A minibinder on the strands of a Fusobacterium DUF3139 protein

The surface covered by the binder lay mainly on the strands and adjoining loops of a DUF3139 domain-containing protein from Fusobacterium. It combined exposed hydrophobic side chains with several basic groups and an aspartate. The binder was a helical miniprotein of 74 residues. All structures and effects described here were computed, and none was measured by experiment.

Target sequence: MDKFKNYLKSFFLFWIIVTLSIGSYHYWKVNGRYHKPEWYRNYEILELNGRKYAIINYDKKSDKFLIVEAIIQDNELILDMKKRVFSDLINVPICHKKFKAVKAIK

Starting binder: SKVAIYAGQPNREQIMLVMYDVDEALASGGKDPLVRLSAQELDDYEEILRTIRASGYPDEDIDDLLVKIERLRQ

The predicted pose of the binder on its target:
Amino acid sequence: MDKFKNYLKSFFLFWIIVTLSIGSYHYWKVNGRYHKPEWYRNYEILELNGRKYAIINYDKKSDKFLIVEAIIQDNELILDMKKRVFSDLINVPICHKKFKAVKAIK
Amino acid sequence: SKVAIYAGQPNREQIMLVMYDVDEALASGGKDPLVRLSAQELDDYEEILRTIRASGYPDEDIDDLLVKIERLRQ
């Protein structure tokens, strides 16, 4: 009888751990992804018509990238959020850079 | 107004611009004034979304965004 109660307790504990693990993963997936970690200063930079842009998003439905006009000064990135445009980026060279600081202008 | 600026773009691109700003404001939880949306901005975004829906462009992201905008108003 006592061995059976111990097995039942272990089985119940196992399911509690599984449930908490799934819940923690889901919580992190929804909430944790919105925190911008230190590495988020890595931006993909490109140039179109003499203007520099940074990629800030991708839309699967339209298969287009959301790019924003960028100013790069002294390894710092300034994003002009009023100048956002969608582009397919066909045949556009892209440079991956890590910046010292990133600032967004609204 | 943002309604006039966005009106020159395709419907999906307008939705994506709204989605970017709304999702970033929600992620900050109102703690970052650079991404926080004013009551007027929320009203403008709602008008944009409802105008697109009324024009006959159904997009499931519109309804999701309207719910998110209401959460930001609380």

In the starting model, binder helix 2 set M16, L17 and Y20 against a patch formed by target I56, L66 and F86. On the same helix, R12, E13, D21 and E24 formed salt bridges with target D59, K64, R84 and K36, respectively. Further along the binder, D59, E60 and D61 all paired with target K61. Each variant was made from, and compared with, the best design so far, called the template.

Y6F gave a better predicted binder. The tyrosine in helix 1 had formed a hydrogen bond with target R84, whereas phenylalanine, lacking the hydroxyl, made no lasting contact with the target. The loss of a hydrogen bond did not explain the gain. Y6F entered the template.

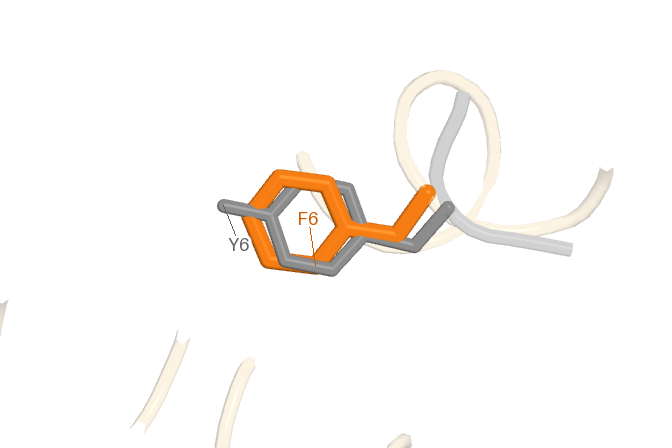
Y6F, with the old binder laid onto the new pose, the old side chain gray and the new one orange; target residues, blue in these close-ups, are too distant to be drawn here. Dashes in these pictures mark polar contacts in a single prediction; some don't hold up in repeat predictions, and the text doesn't count them.

Under M16V, the modelled interface became stronger, and the substitution was kept. Both side chains rested against target D59 and F86 from helix 2. Since the partners were unchanged, the advantage may have come from fit: a short, branched valine can cover a close surface with less loss of freedom than a flexible methionine.

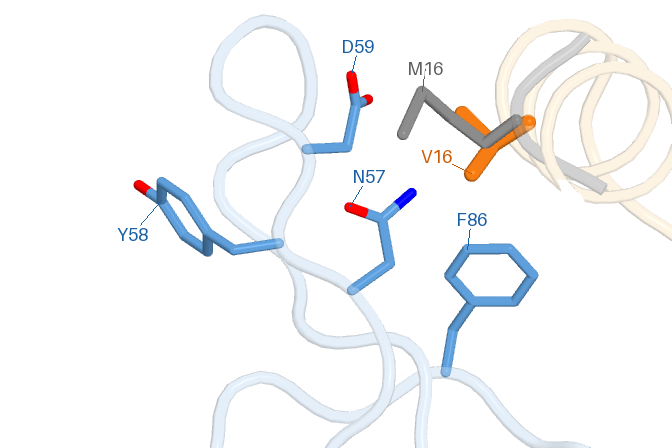
M16V beside target N57, Y58, D59 and F86.

The D61W variant was predicted to be a far weaker binder than the template and was set aside. Binder D61, in helix 4, had formed a salt bridge with target K61, and with tryptophan there the complex could not be modelled reliably. A bulky, neutral ring was probably a poor replacement for a carboxylate facing lysine.

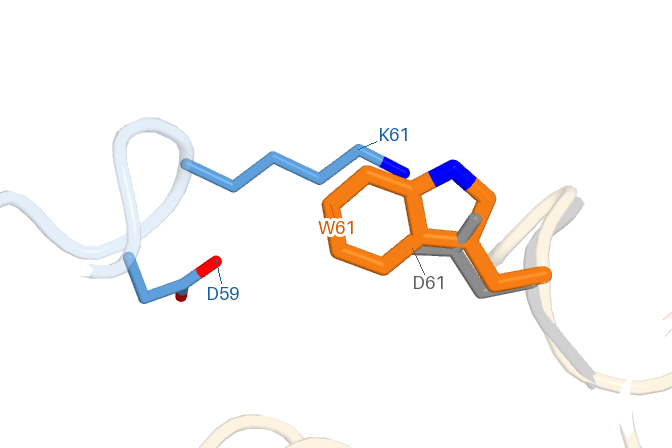
D61W laid onto the earlier design's pose, with target D59 and K61.

Put simply, R12Y made the binder stick much less tightly in the prediction. The arginine had paired with target D59 and lain against target K61, despite their like charges. Tyrosine touched target S62 instead, and the salt bridge from binder E60 to target K61 also disappeared. The ring apparently could not make up for the lost charge pairing, and R12 stayed.

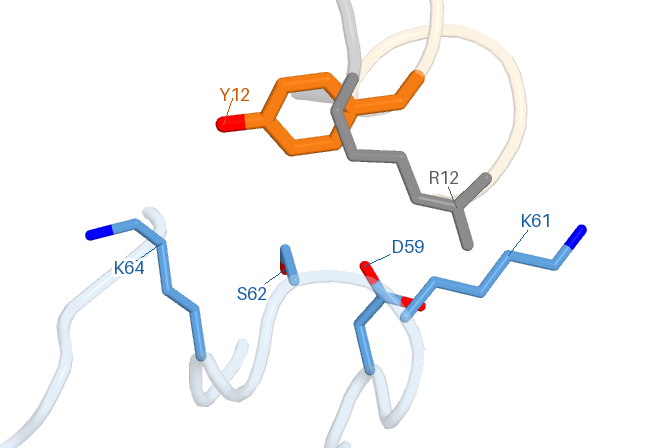
R12Y among target D59, K61, S62 and K64.

Introducing V35E brought a large decline in predicted binding, so valine was retained. This binder loop residue had only grazed target K106, yet the variant had no dependable placement on the target. A glutamate near a lysine might have seemed attractive, and the slight original contact did not account for so large a loss.

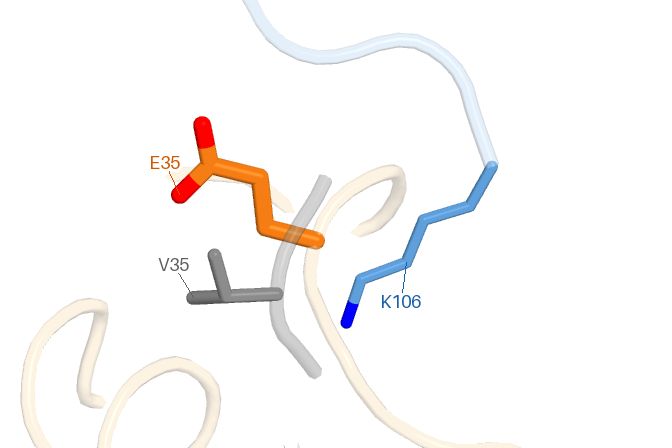
V35E near target K106.

R12Q amounted to a severe downgrade in computed binding and was dropped. Where arginine had engaged target D59 and K61, the glutamine variant yielded no trustworthy bound structure. Glutamine is polar and fairly long but, like tyrosine, uncharged. Together the two variants suggested that target D59 called for the charge and reach of arginine, and that hydrogen bonding capacity was not enough.

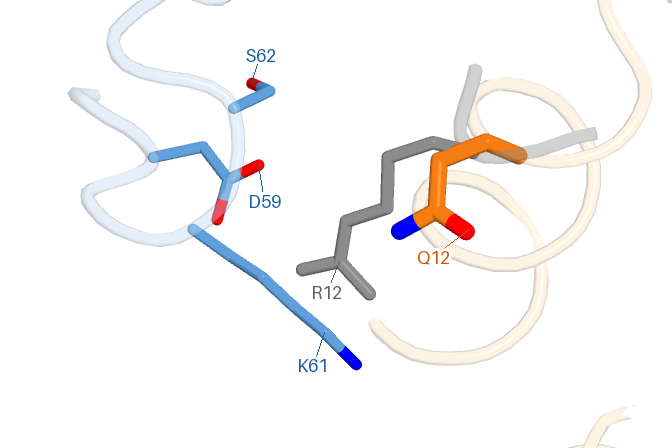
R12Q with target D59, K61 and S62.

Y20W gave a worse predicted binder. In the template, this helix 2 tyrosine lay against target I56, L66 and M81. Tryptophan kept I56 and M81, added N57 and formed a hydrogen bond to the I56 backbone, but left L66. Elsewhere, binder R12 settled against target D59 and binder D32 gained a hydrogen bond to target Y40, while a backbone hydrogen bond between binder R36 and target K106 was lost. The larger ring may have won its new contacts at the expense of overall fit, and Y20 remained.

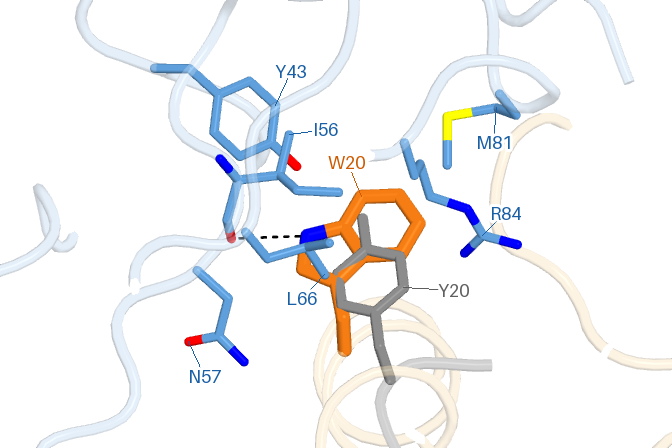
Y20W surrounded by target Y43, I56, N57, L66, M81 and R84.

Under L17Q, the modelled interface became neither appreciably stronger nor weaker. Glutamine touched the same target residues as leucine, L66, R84 and F86, although binder Y20 lost its contact with L66. A polar side chain of comparable size could apparently occupy this site, where hydrophobic groups met an arginine. The template kept leucine.

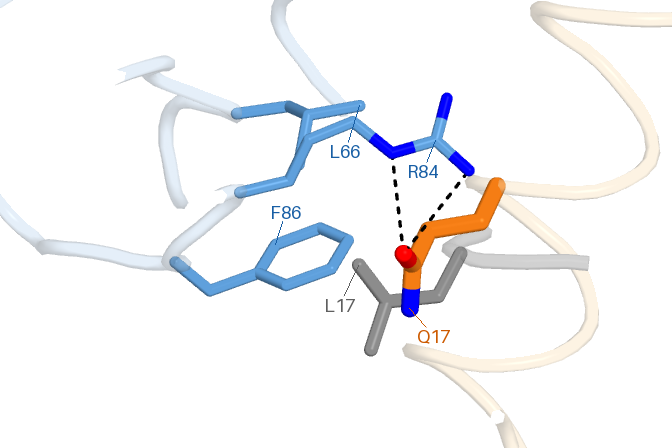
L17Q facing target L66, R84 and F86.

The R12D+E13W variant was a far weaker binder than the template by prediction, and neither substitution was kept. Binder R12 had paired with target D59, and E13 had leaned on target F86, but the variant could not be positioned with any certainty. Aspartate at position 12 would be expected to repel target D59. The effect of the tryptophan could not be separated from that charge reversal.

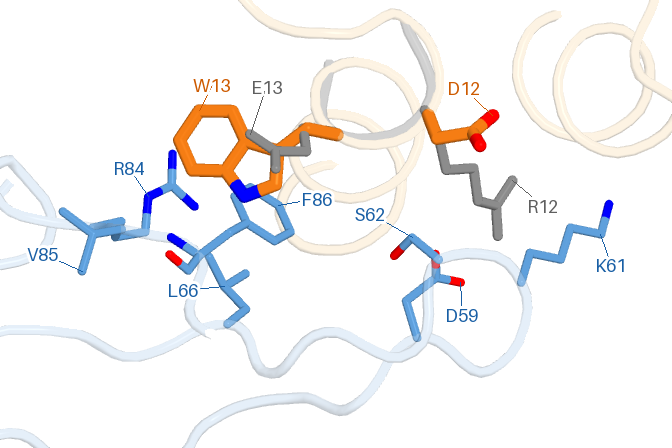
R12D+E13W laid onto the earlier design's pose, with target D59, K61, S62, L66, R84, V85 and F86.

In simple terms, L34F+E60D made the binder hold the target more tightly in the model. The loop leucine had only brushed target A104 and K106, whereas phenylalanine packed against A104 and made a backbone hydrogen bond with K106. In helix 4, shortening glutamate to aspartate reduced a salt bridge with target K61 to a marginal contact, and the binder as a whole shifted on the target. A better seated loop was a plausible source of the gain, but neither substitution was tested alone. Both passed into the template.

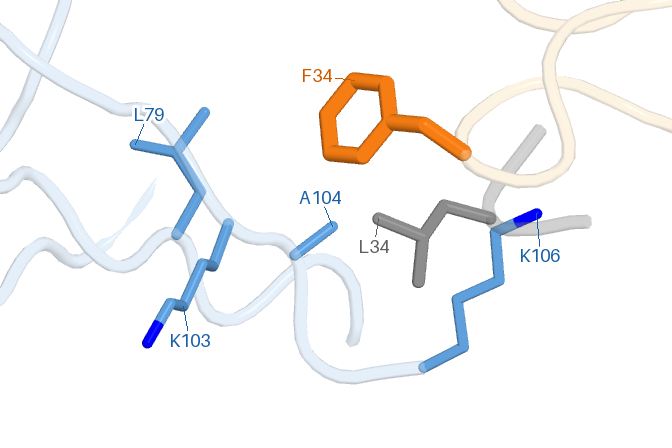
L34F with target L79, K103, A104 and K106.

Introducing F6R+E24P produced a steep decline in expected binding, and the pair was discarded. Binder F6 had lightly touched target R84, and arginine there found no steady partner. E24 had no persistent contact in this template, while proline met target H35. The binder moved, bringing its R12 against target D59 and its Y20 against target Y34. Proline may have distorted helix 2, or the new arginine may have been repelled by target R84; the variant did not distinguish these possibilities.

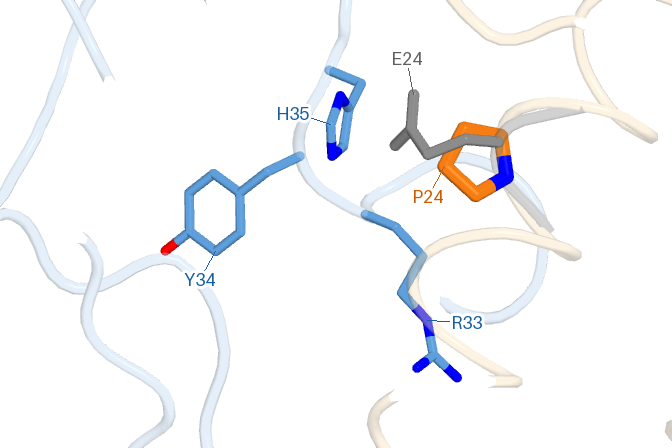
E24P, with the old binder laid onto the new pose, beside target R33, Y34 and H35.

E13S+D32F was a major downgrade to predicted binding and was not adopted. Binder E13 had formed a salt bridge with target K64 and rested on F86, whereas binder D32, in a loop, had no regular partner. No reliable arrangement of the complex emerged after the change. Serine lacks the charge and length behind the glutamate's contacts, although an added aromatic ring in the loop could also have contributed.

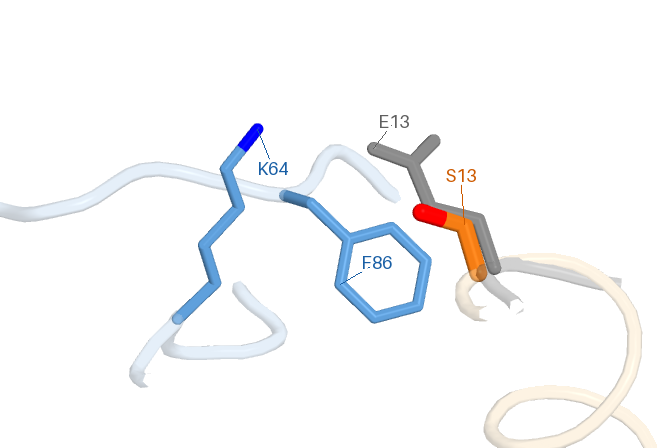
E13S laid onto the earlier design's pose, with target K64 and F86.

F34Y gave essentially no change in computed binding. The phenylalanine's packing against target A104 and backbone hydrogen bond with K106 gave way to glancing contacts with both. The loop thus seemed to accept either aromatic ring, and those particular contacts were perhaps not decisive. F34 stayed in the template.

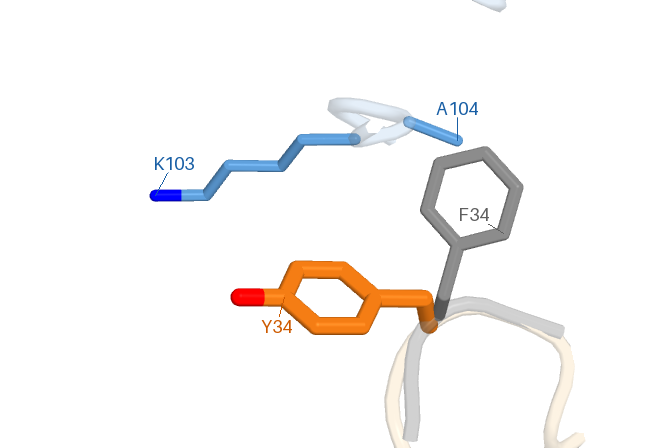
F34Y, with the old binder laid onto the new pose, near target K103 and A104.

Under V16M, the predicted interface became weaker, so valine was kept. The restored methionine still touched target D59 and F86, but binder E13, one helical turn away, lost its salt bridge with target K64. Valine had now been preferred in two backgrounds, which supported the inference that a compact side chain fitted this site better.

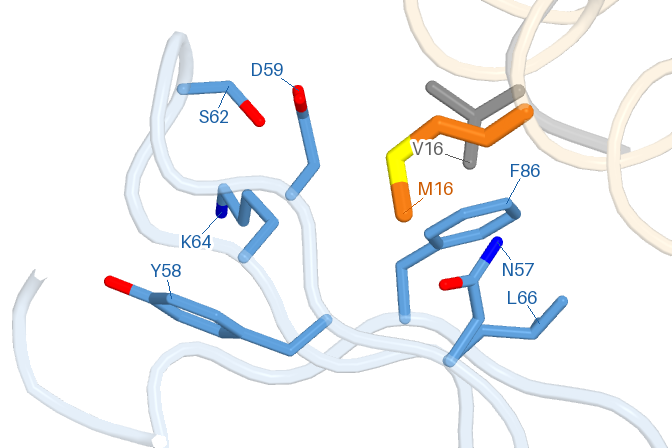
V16M among target N57, Y58, D59, S62, K64, L66 and F86.

The E47Q variant was computed to be a weaker binder than the template and was not carried forward. Neither residue at this helix 3 position made sustained contact with the target, and the only new contact was packing between binder R12 and target D59. The contacts did not explain the loss, though removing a negative charge might have lessened long-range attraction to the basic surface.

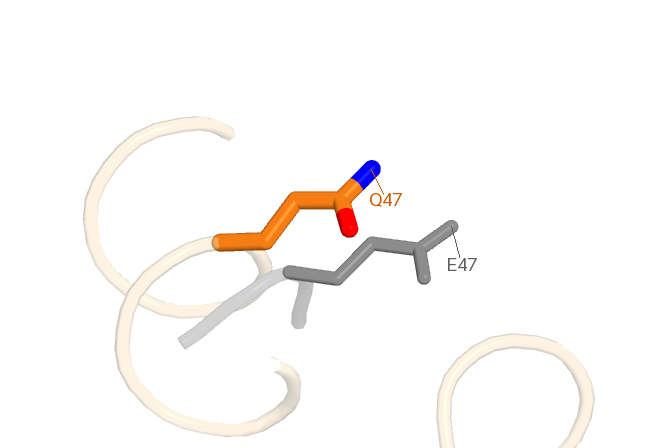
E47Q, with no target residue near enough to be drawn.

Put plainly, L17V made the binder stick less tightly in the model, and leucine was retained. Leucine had spanned target L66, R84 and F86, but valine reached only F86. Since glutamine had kept all three partners at no evident cost, reach seemed to matter more here than hydrophobicity alone. The side chain that suited position 16 was apparently too short for its neighbor.

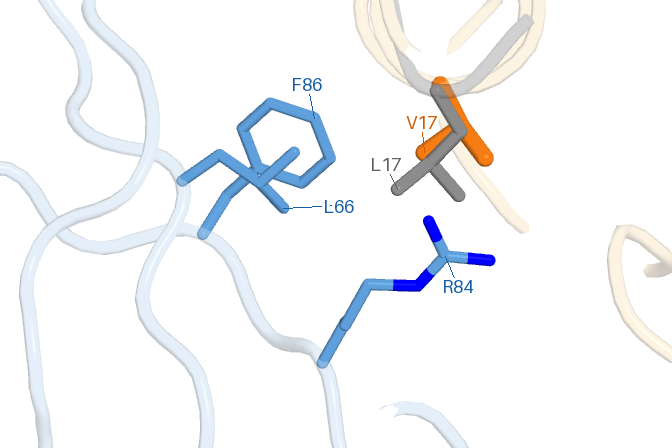
L17V facing target L66, R84 and F86.

Introducing I5E brought an improvement in predicted binding, and it joined the template. The helix 1 isoleucine had made no consistent contact with the target, while glutamate just reached target K82. Attraction between the opposite charges was a reasonable explanation, although the contact was slight and no salt bridge was seen.

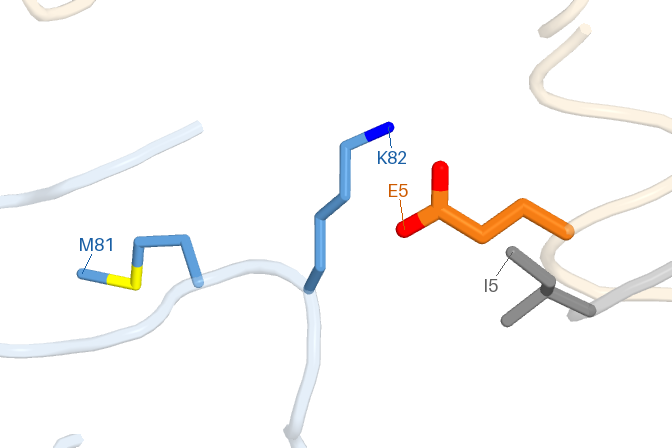
I5E near target M81 and K82.

The best design of the series carried I5E+Y6F+M16V+L34F+E60D. It was predicted to bind far better than the starting design, and its interface was modelled with confidence.

Final binder: SKVAEFAGQPNREQIVLVMYDVDEALASGGKDPFVRLSAQELDDYEEILRTIRASGYPDDDIDDLLVKIERLRQ

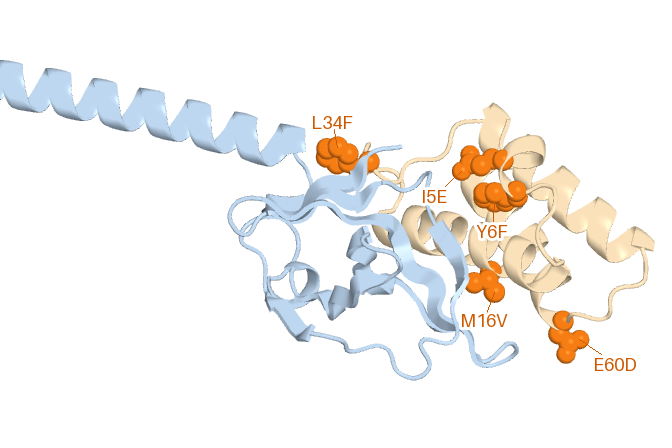
The whole final complex, with the target pale blue, the binder pale orange and the side chains that differ from the start as orange spheres.

Taken together, the predictions favored a binder that laid helix 2 across target I56, L66 and F86 with side chains matched in size to each site. Position 16 did better with compact valine than with methionine, position 17 needed the reach of leucine or glutamine, and position 20 preferred tyrosine to the larger tryptophan. Around this center, the favored design matched charges: binder R12 with target D59, binder E13 with target K64, binder D21 with target R84, and binder D59 and D61 with target K61.

At the margins, the predictions favored glutamate at binder positions 5 and 47 and phenylalanine at 6. They also favored an aromatic ring at 34, near target A104, although its benefit was seen only together with E60D. The single substitutions most to be avoided were the replacement of R12 by a neutral residue, tryptophan in place of D61, and glutamate in place of V35. R12D+E13W, E13S+D32F and F6R+E24P were also strongly disfavored as pairs, and each of them either altered a charged contact of helix 2 or placed a proline within that helix.